Minibinder variants against odorant-binding protein 57d

The binder covered a mostly helical surface of odorant-binding protein 57d, from the melanogaster group of fruit flies. Aromatic and aliphatic side chains made up much of that surface, alongside charged residues and backbone groups available for hydrogen bonding.

Target sequence: MRSNSEFYDPCPHTNGIDEDEAEAVFRDWPAYLSLSSVNRTHKCYVICIFQYYNIVSTSGEITLEKYYDSGVIDEFAVAPKINRCRYEFRKEEDFCERMFAVFNCLRQELLMSS

Starting minibinder, 77 residues: MTIEEMFKEWVKANKAFLKKYKKGEDPKEEREKLVKAVVKVIKEAKESGSKEAFEYLILAKLMTPEETAEEAKKRAQ

The two are predicted to dock like this:
Amino acid sequence: MRSNSEFYDPCPHTNGIDEDEAEAVFRDWPAYLSLSSVNRTHKCYVICIFQYYNIVSTSGEITLEKYYDSGVIDEFAVAPKINRCRYEFRKEEDFCERMFAVFNCLRQELLMSS
Amino acid sequence: MTIEEMFKEWVKANKAFLKKYKKGEDPKEEREKLVKAVVKVIKEAKESGSKEAFEYLILAKLMTPEETAEEAKKRAQ
Repeated sequence: MRSNSEFYDPCPHTNGIDEDEAEAVFRDWPAYLSLSSVNRTHKCYVICIFQYYNIVSTSGEITLEKYYDSGVIDEFAVAPKINRCRYEFRKEEDFCERMFAVFNCLRQELLMSS
Repeated sequence: MTIEEMFKEWVKANKAFLKKYKKGEDPKEEREKLVKAVVKVIKEAKESGSKEAFEYLILAKLMTPEETAEEAKKRAQ
């Protein structure tokens, strides 16, 4: 299988999954966001990707301000959904489980909005 | 065309598609425009290799209906 990790993706090593498994997870994402049975290691991998690409901060904040400021993302349409989803999962103490659930919630709200 | 402009085009196409889809109307032309907009983002991310372009690709994957994303993936390969 083709290796693609050395330039753009440190996350397989960080999360202890091999390159073929990581490629499959990334290829199937975001379908994983809609699956309740996704294992924790894959959740951690997806969140690591979000952190690597600056969608999620080191502290777990969802960092979309530059997209709000440029007008690329409509803050009024998106930020309330983010806030609702973060509140809904606020009691989940495991970082990977919490952040994955937040993004699953957000994706569902974005796809169902009119 | 910048990746930012491509993504904004995607946003407009997605709204138009969803509007027709929710009314029960045939969104054939709107789906085609949406697929093409997603293909542009995928190709720009692959061609540029830039981290910024991949950031927008990740956002587009998060927000695009699955059926449309699968078709765009086929065309971009």

All structures and outcomes described here were computed, and none was measured in an experiment.

At the start, the binder's third helix lay against target residues including Trp29, Tyr53, Tyr67 and Arg107, while its first helix reached Val72 and the target's C-terminus. Each variant was compared with the parent sequence, meaning the best design up to that point.

1. The replacement p.Gly49Val reduced predicted binding. Binder Gly49 sat in the loop before the third helix and only grazed target Phe7, and the variant could not be placed reliably on the target. Glycine allows backbone angles that a branched valine resists, so the loop may have needed that freedom.

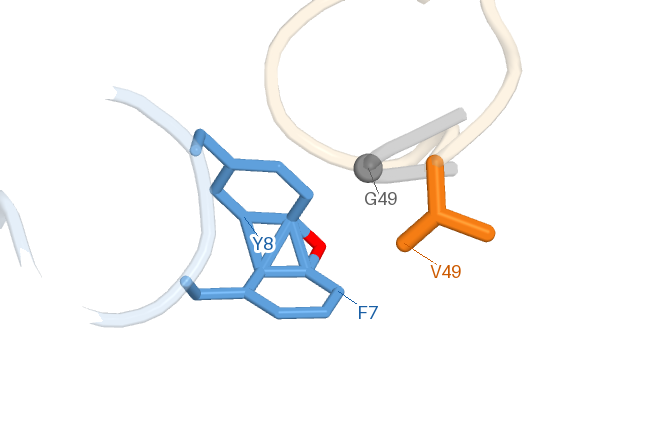
Binder p.Gly49Val, overlaid on the parent's pose near target Phe7 and Tyr8, with the old side chain gray, the new one orange and target residues blue. The close-ups each come from a single predicted structure, whose polar contacts are dashed; the discussion ignores those that don't recur across predictions.

2. With p.Thr64Tyr, the modelled interaction got weaker. Both residues, in the loop after the third helix, hydrogen-bonded to target Arg107 through their backbone. The binder shifted, however, and despite some new packing, its Lys51 and Lys61 lost hydrogen bonds to the backbone of target Tyr52 and Trp29, respectively. The ring may have been too bulky for the original fit.

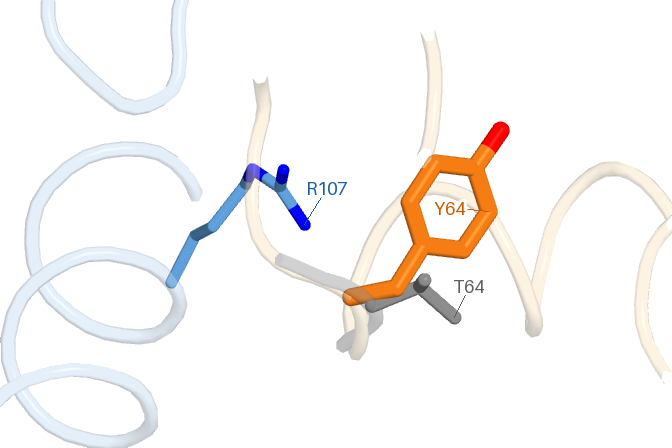
Binder p.Thr64Tyr beside target Arg107.

3. Predicted binding was improved by p.Glu55Gln, in the third helix. Glutamate had formed a salt bridge with target Lys66 and a hydrogen bond to Tyr67. Glutamine still rested against target Tyr53, but hydrogen-bonded to that residue's backbone and to Lys66. An amide can donate a hydrogen bond to a backbone carbonyl, which a carboxylate cannot, and this probably outweighed the lost charge pairing. The variant became the parent sequence.

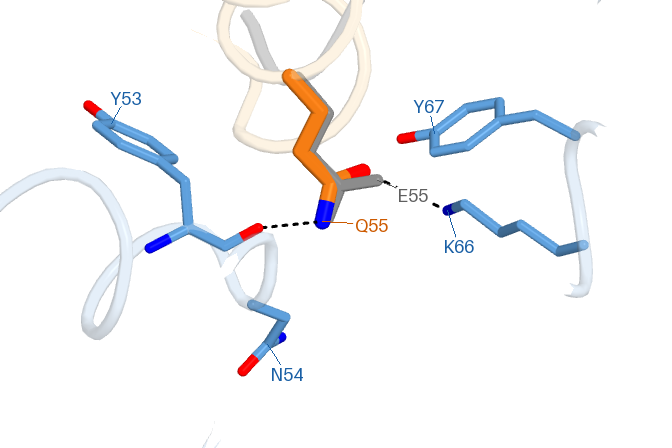
Binder p.Glu55Gln among target Tyr53, Asn54, Lys66 and Tyr67.

4. After p.Lys51Arg, predicted binding was essentially unchanged. Early in the third helix, arginine did what lysine had done, hydrogen-bonding to the backbone of target Tyr52 and leaning on Tyr53. Either long, basic side chain seemed adequate, and the parent sequence kept lysine.

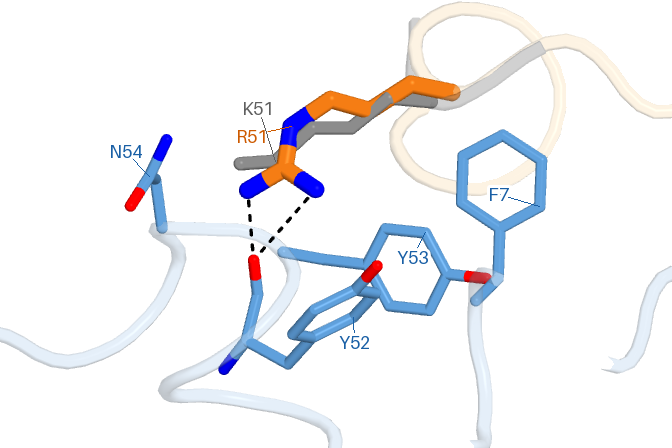
Binder p.Lys51Arg with target Phe7, Tyr52, Tyr53 and Asn54.

5. The p.Ile58Met variant was less likely to bind, by the model. From the third helix, isoleucine had nestled among target Phe26, Trp29, Phe50 and Tyr53. Methionine kept these partners and also reached target Ile49, while binder Lys22 lost a hydrogen bond to target Ser113. The aromatic cluster may have suited a compact, branched side chain better than a flexible one, which costs more to hold still.

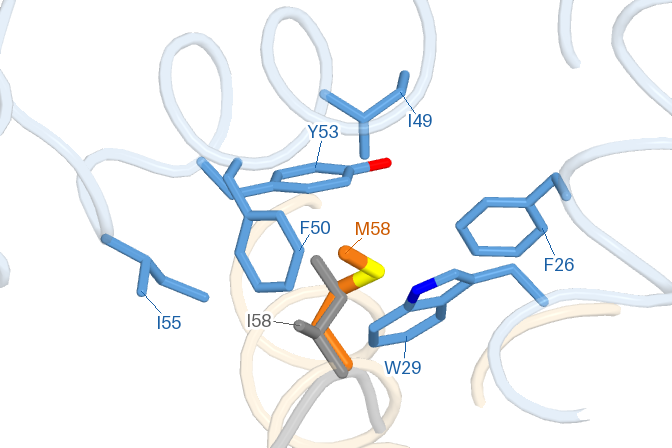
Binder p.Ile58Met among target Phe26, Trp29, Ile49, Phe50 and Tyr53.

6. In the same helix, p.Leu59Asp weakened the modelled interaction. Leucine had covered target Ile55, Tyr67 and Ile73. With aspartate, the binder took a different pose, in which the new residue merely brushed target Arg2. The cost of burying a negative charge against that hydrophobic patch was a likely cause.

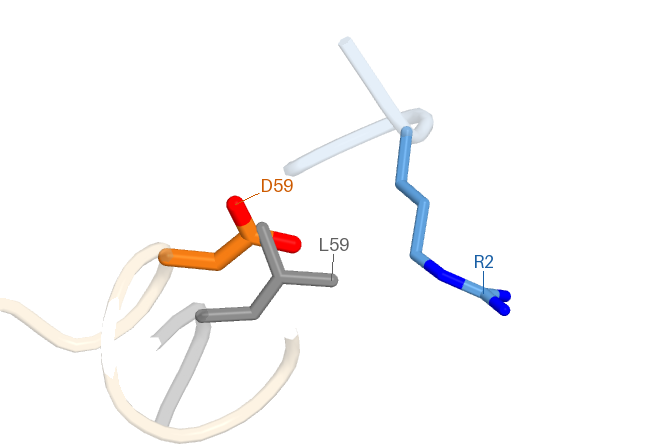
Binder p.Leu59Asp near target Arg2, with the earlier binder overlaid on the new pose.

7. The replacement p.Phe54Met was expected neither to help nor to hurt. Both side chains lay against target Phe26 and Tyr53, suggesting that this third-helix position did not require an aromatic ring to supply hydrophobic contact. Phenylalanine stayed in the parent sequence.

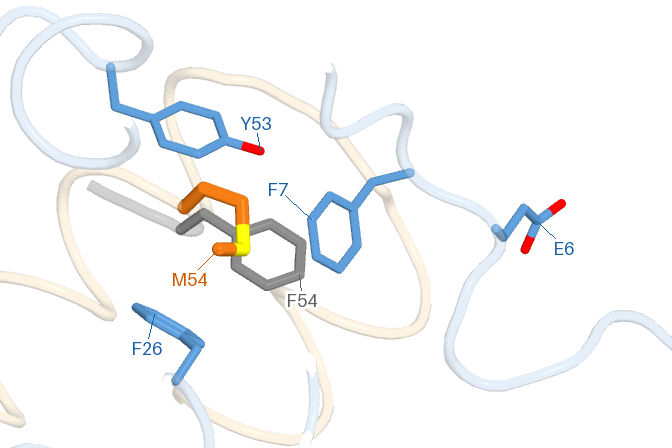
Binder p.Phe54Met with target Glu6, Phe7, Phe26 and Tyr53.

8. Together, p.Lys22Met and p.Glu66Thr greatly reduced predicted binding. Binder Lys22, in the first helix, had hydrogen-bonded to the backbone of target Met112 and Ser113, and binder Glu66, in the fourth, had touched target Ala31. No dependable pose emerged for the variant. Methionine's side chain could not have made those hydrogen bonds, but the effects of the two replacements could not be separated.

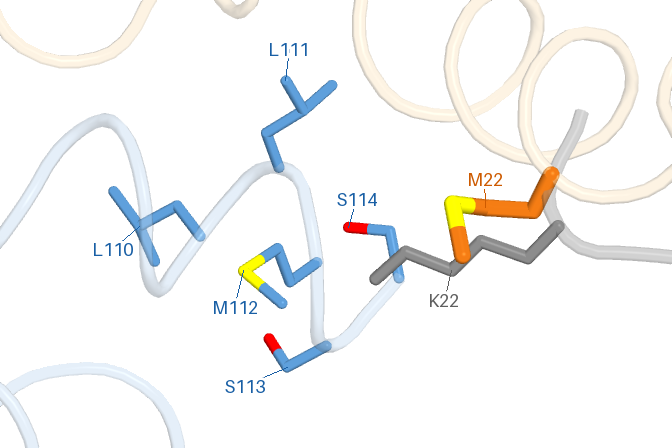
Binder p.Lys22Met beside target Leu110 through Ser114.

9. Combining p.Val11Ser and p.Lys22Asn, both in the first helix, made the modelled interaction stronger. Binder position 11 hardly met target Val72 before or after. Asn22 exchanged lysine's contacts for a hydrogen bond to the backbone of target Leu111 and contact with Ser114, and binder Leu18 settled against target Leu111. The shorter polar side chain may have let the helix sit closer, although neither replacement was tested alone. Both were carried into the parent sequence.

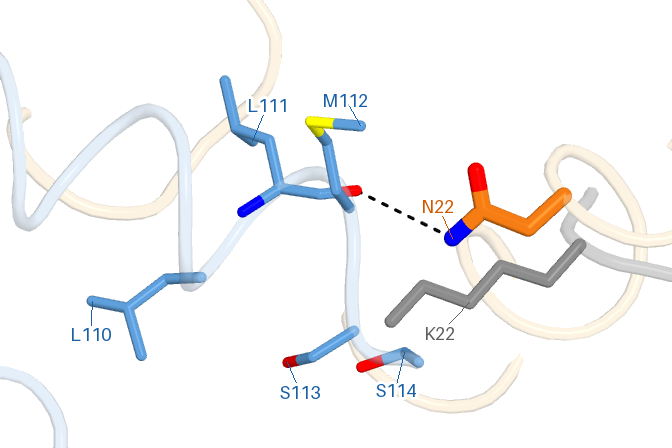
Binder p.Lys22Asn beside target Leu110 through Ser114.

10. A variant carrying p.Leu59Ile and p.Lys73Tyr was far less likely to bind, by the model. Binder Ile59 still met target Ile55 and Tyr67 but no longer reached Ile73. In the binder's fourth helix, Tyr73 stayed against target Arg27 but lacked lysine's hydrogen bond to that backbone and its salt bridge with target Asp28. Poorer hydrophobic fit, lost polar contacts or both could have been responsible.

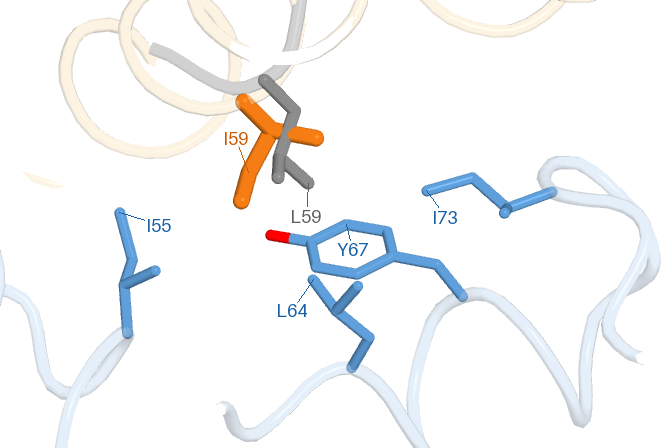
Binder p.Leu59Ile among target Ile55, Leu64, Tyr67 and Ile73.

11. With p.Lys61Gln and p.Leu62Pro, predicted binding fell sharply. Late in the third helix, Lys61 had hydrogen-bonded to the backbone of target Phe26 and Trp29, and Leu62 had lain against target Trp29 and Phe103. Both had also engaged target Arg107 through their backbone. The variant's placement was too uncertain to interpret. Proline may have distorted the helix, though glutamine's share of the loss was unknown.

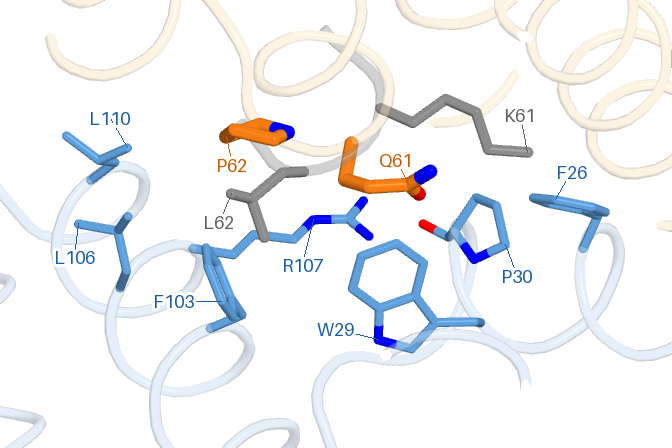
Binder p.Lys61Gln and p.Leu62Pro with target Phe26, Trp29, Pro30, Phe103 and Arg107.

12. The single replacement p.Glu66Tyr was expected to hurt badly. This fourth-helix position moved from target Ala31 to Pro30, the pose shifted, and binder Ile58 lost contact with target Ile55. The ring's bulk or the missing charge may have unsettled the fit, but these modest contact changes did not explain so large an effect.

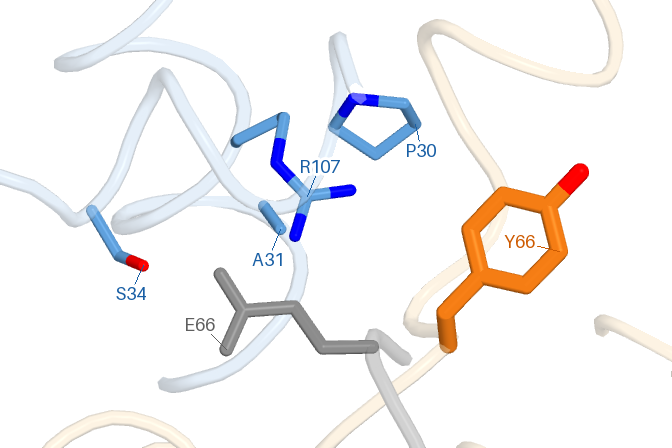
Binder p.Glu66Tyr near target Pro30, Ala31, Ser34 and Arg107.

13. Pairing p.Phe7Met with p.Lys61Tyr gave a weaker modelled interaction. In the binder's first helix, Met7 kept contact with target Val72 but not Ile73. Binder Tyr61 retained the backbone hydrogen bond to target Arg107 and gave up lysine's contacts with target Phe26, Trp29 and Pro30. Either loss could have mattered, and a new salt bridge from binder Lys15 to target Asp74 did not compensate.

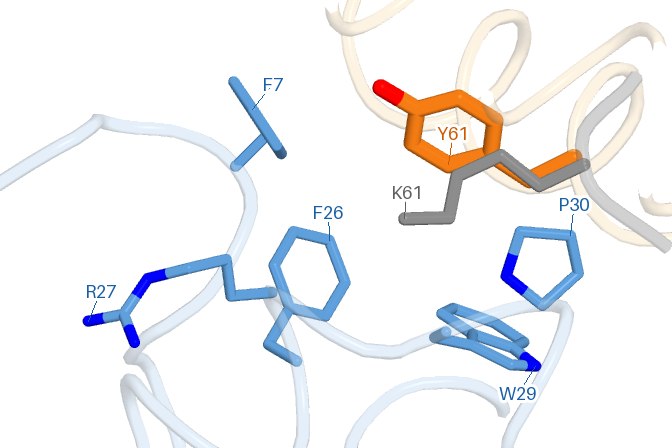
Binder p.Lys61Tyr with target Phe26, Arg27, Trp29 and Pro30.

14. When p.Asn22Ile and p.Met63Glu were introduced together, predicted binding was much reduced. Binder Ile22 lost the hydrogen bond to target Leu111 and scarcely reached Ser114. At the end of the third helix, Glu63 still touched target Leu110, placing a charge against a hydrophobic side chain. Both changes were plausible causes, and neither was isolated.

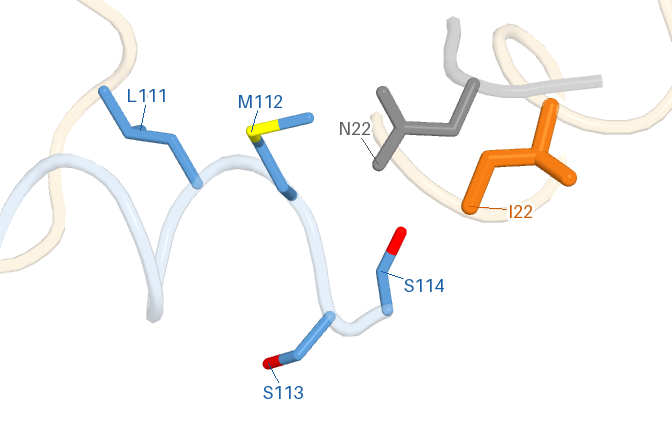
Binder p.Asn22Ile beside target Leu111 through Ser114.

15. The replacements p.Leu18Ile and p.Gln55His made the modelled interaction far weaker. Binder Ile18 lost leucine's contact with target Leu111 and found no lasting substitute. Binder His55 hydrogen-bonded to target Tyr67 and the backbone of Tyr53 and Asn54, but lost the bond to Lys66 and rested on Ile55 instead of Tyr53. The new bonds apparently did not make up for what was lost at one or both positions.

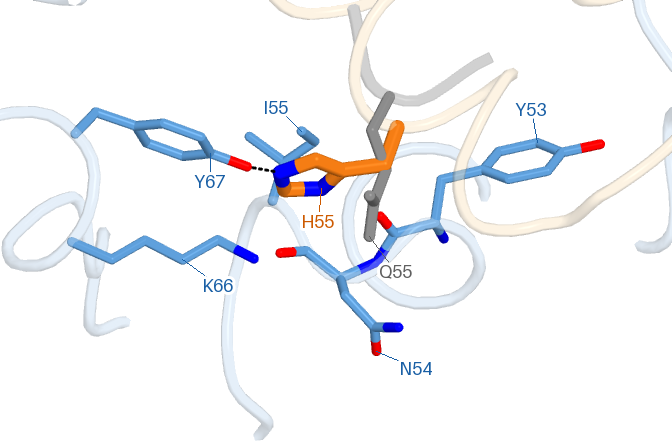
Binder p.Gln55His among target Tyr53, Asn54, Ile55, Lys66 and Tyr67.

16. By the model, p.Leu62Arg left the design much less likely to bind. Leucine had sat against target Trp29 and Phe103, and the variant yielded no trustworthy arrangement of the complex. A long, positive side chain was probably ill suited to this hydrophobic site, especially with target Arg107 nearby.

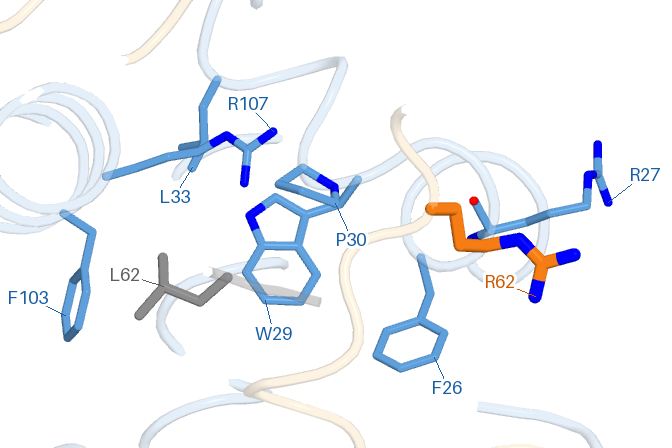
Binder p.Leu62Arg, overlaid on the parent's pose near target Trp29, Leu33, Phe103 and Arg107.

17. Taken together, p.Glu4Ile and p.Lys73Ile were expected to hurt. Binder position 4, in the first helix, lost its steady contact with target Val72. Isoleucine at binder position 73 still touched target Arg27, without the hydrogen bond to its backbone or the salt bridge to Asp28. As in variant 10, this suggested a role for lysine's charged tip, but a second replacement again clouded the inference.

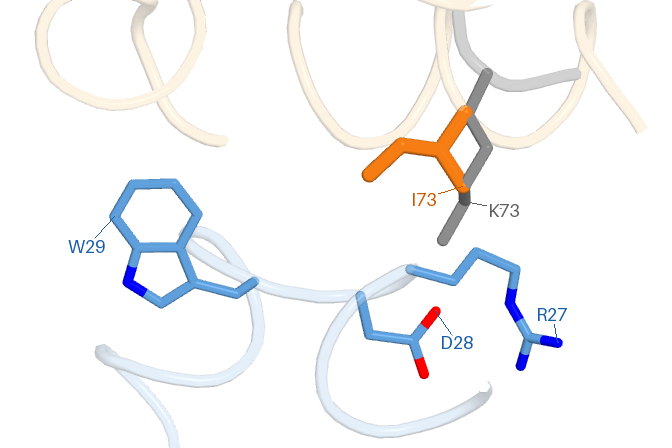
Binder p.Lys73Ile beside target Arg27, Asp28 and Trp29.

18. On its own, p.Phe7Met reduced predicted binding. Binder Phe7 had spanned target Val72 and Ile73, whereas methionine met only Val72. Binder Glu4 and Lys8 also lost contact with that valine, although Ser11 gained packing and a hydrogen bond there. The broad ring probably helped seat the first helix. This replacement could thus have accounted for variant 13, leaving the effect of p.Lys61Tyr unresolved.

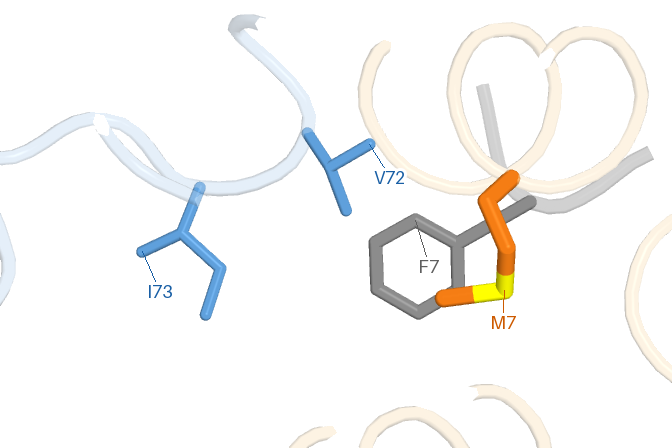
Binder p.Phe7Met beside target Val72 and Ile73.

The best design overall was variant 9, which carried p.Val11Ser, p.Lys22Asn and p.Glu55Gln. Its predicted binding was greatly improved over the start, and its interface was modelled with confidence.

Final sequence: MTIEEMFKEWSKANKAFLKKYNKGEDPKEEREKLVKAVVKVIKEAKESGSKEAFQYLILAKLMTPEETAEEAKKRAQ

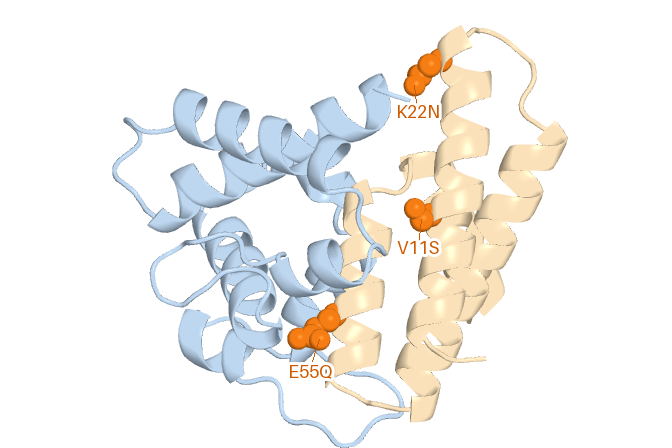
The whole final complex, with the target pale blue, the binder pale orange and the side chains that differ from the start as orange spheres.

The predictions favored a hydrophobic face on the binder's third helix: Ile58 in the target's aromatic cluster, Leu59 against target Ile55, Tyr67 and Ile73, and Leu62 against target Trp29 and Phe103. Binder Phe7 extended this coverage to target Val72 and Ile73. Methionine served as well as phenylalanine at binder position 54, but fell short at positions 7 and 58.

Around that face, the predictions favored side chains able to donate hydrogen bonds to the target's backbone. Binder Gln55 was the clearest case, and either lysine or arginine served at position 51. Support for binder Asn22, Lys61 and Lys73, as for Ser11 and the packing of Leu18, came only from paired replacements and was less certain. The binder changes to avoid, by the model, were aspartate at 59 and arginine at 62, which put charge into the hydrophobic face, along with valine for the loop glycine at 49, bulky tyrosine at 64 or 66, and probably proline within the third helix.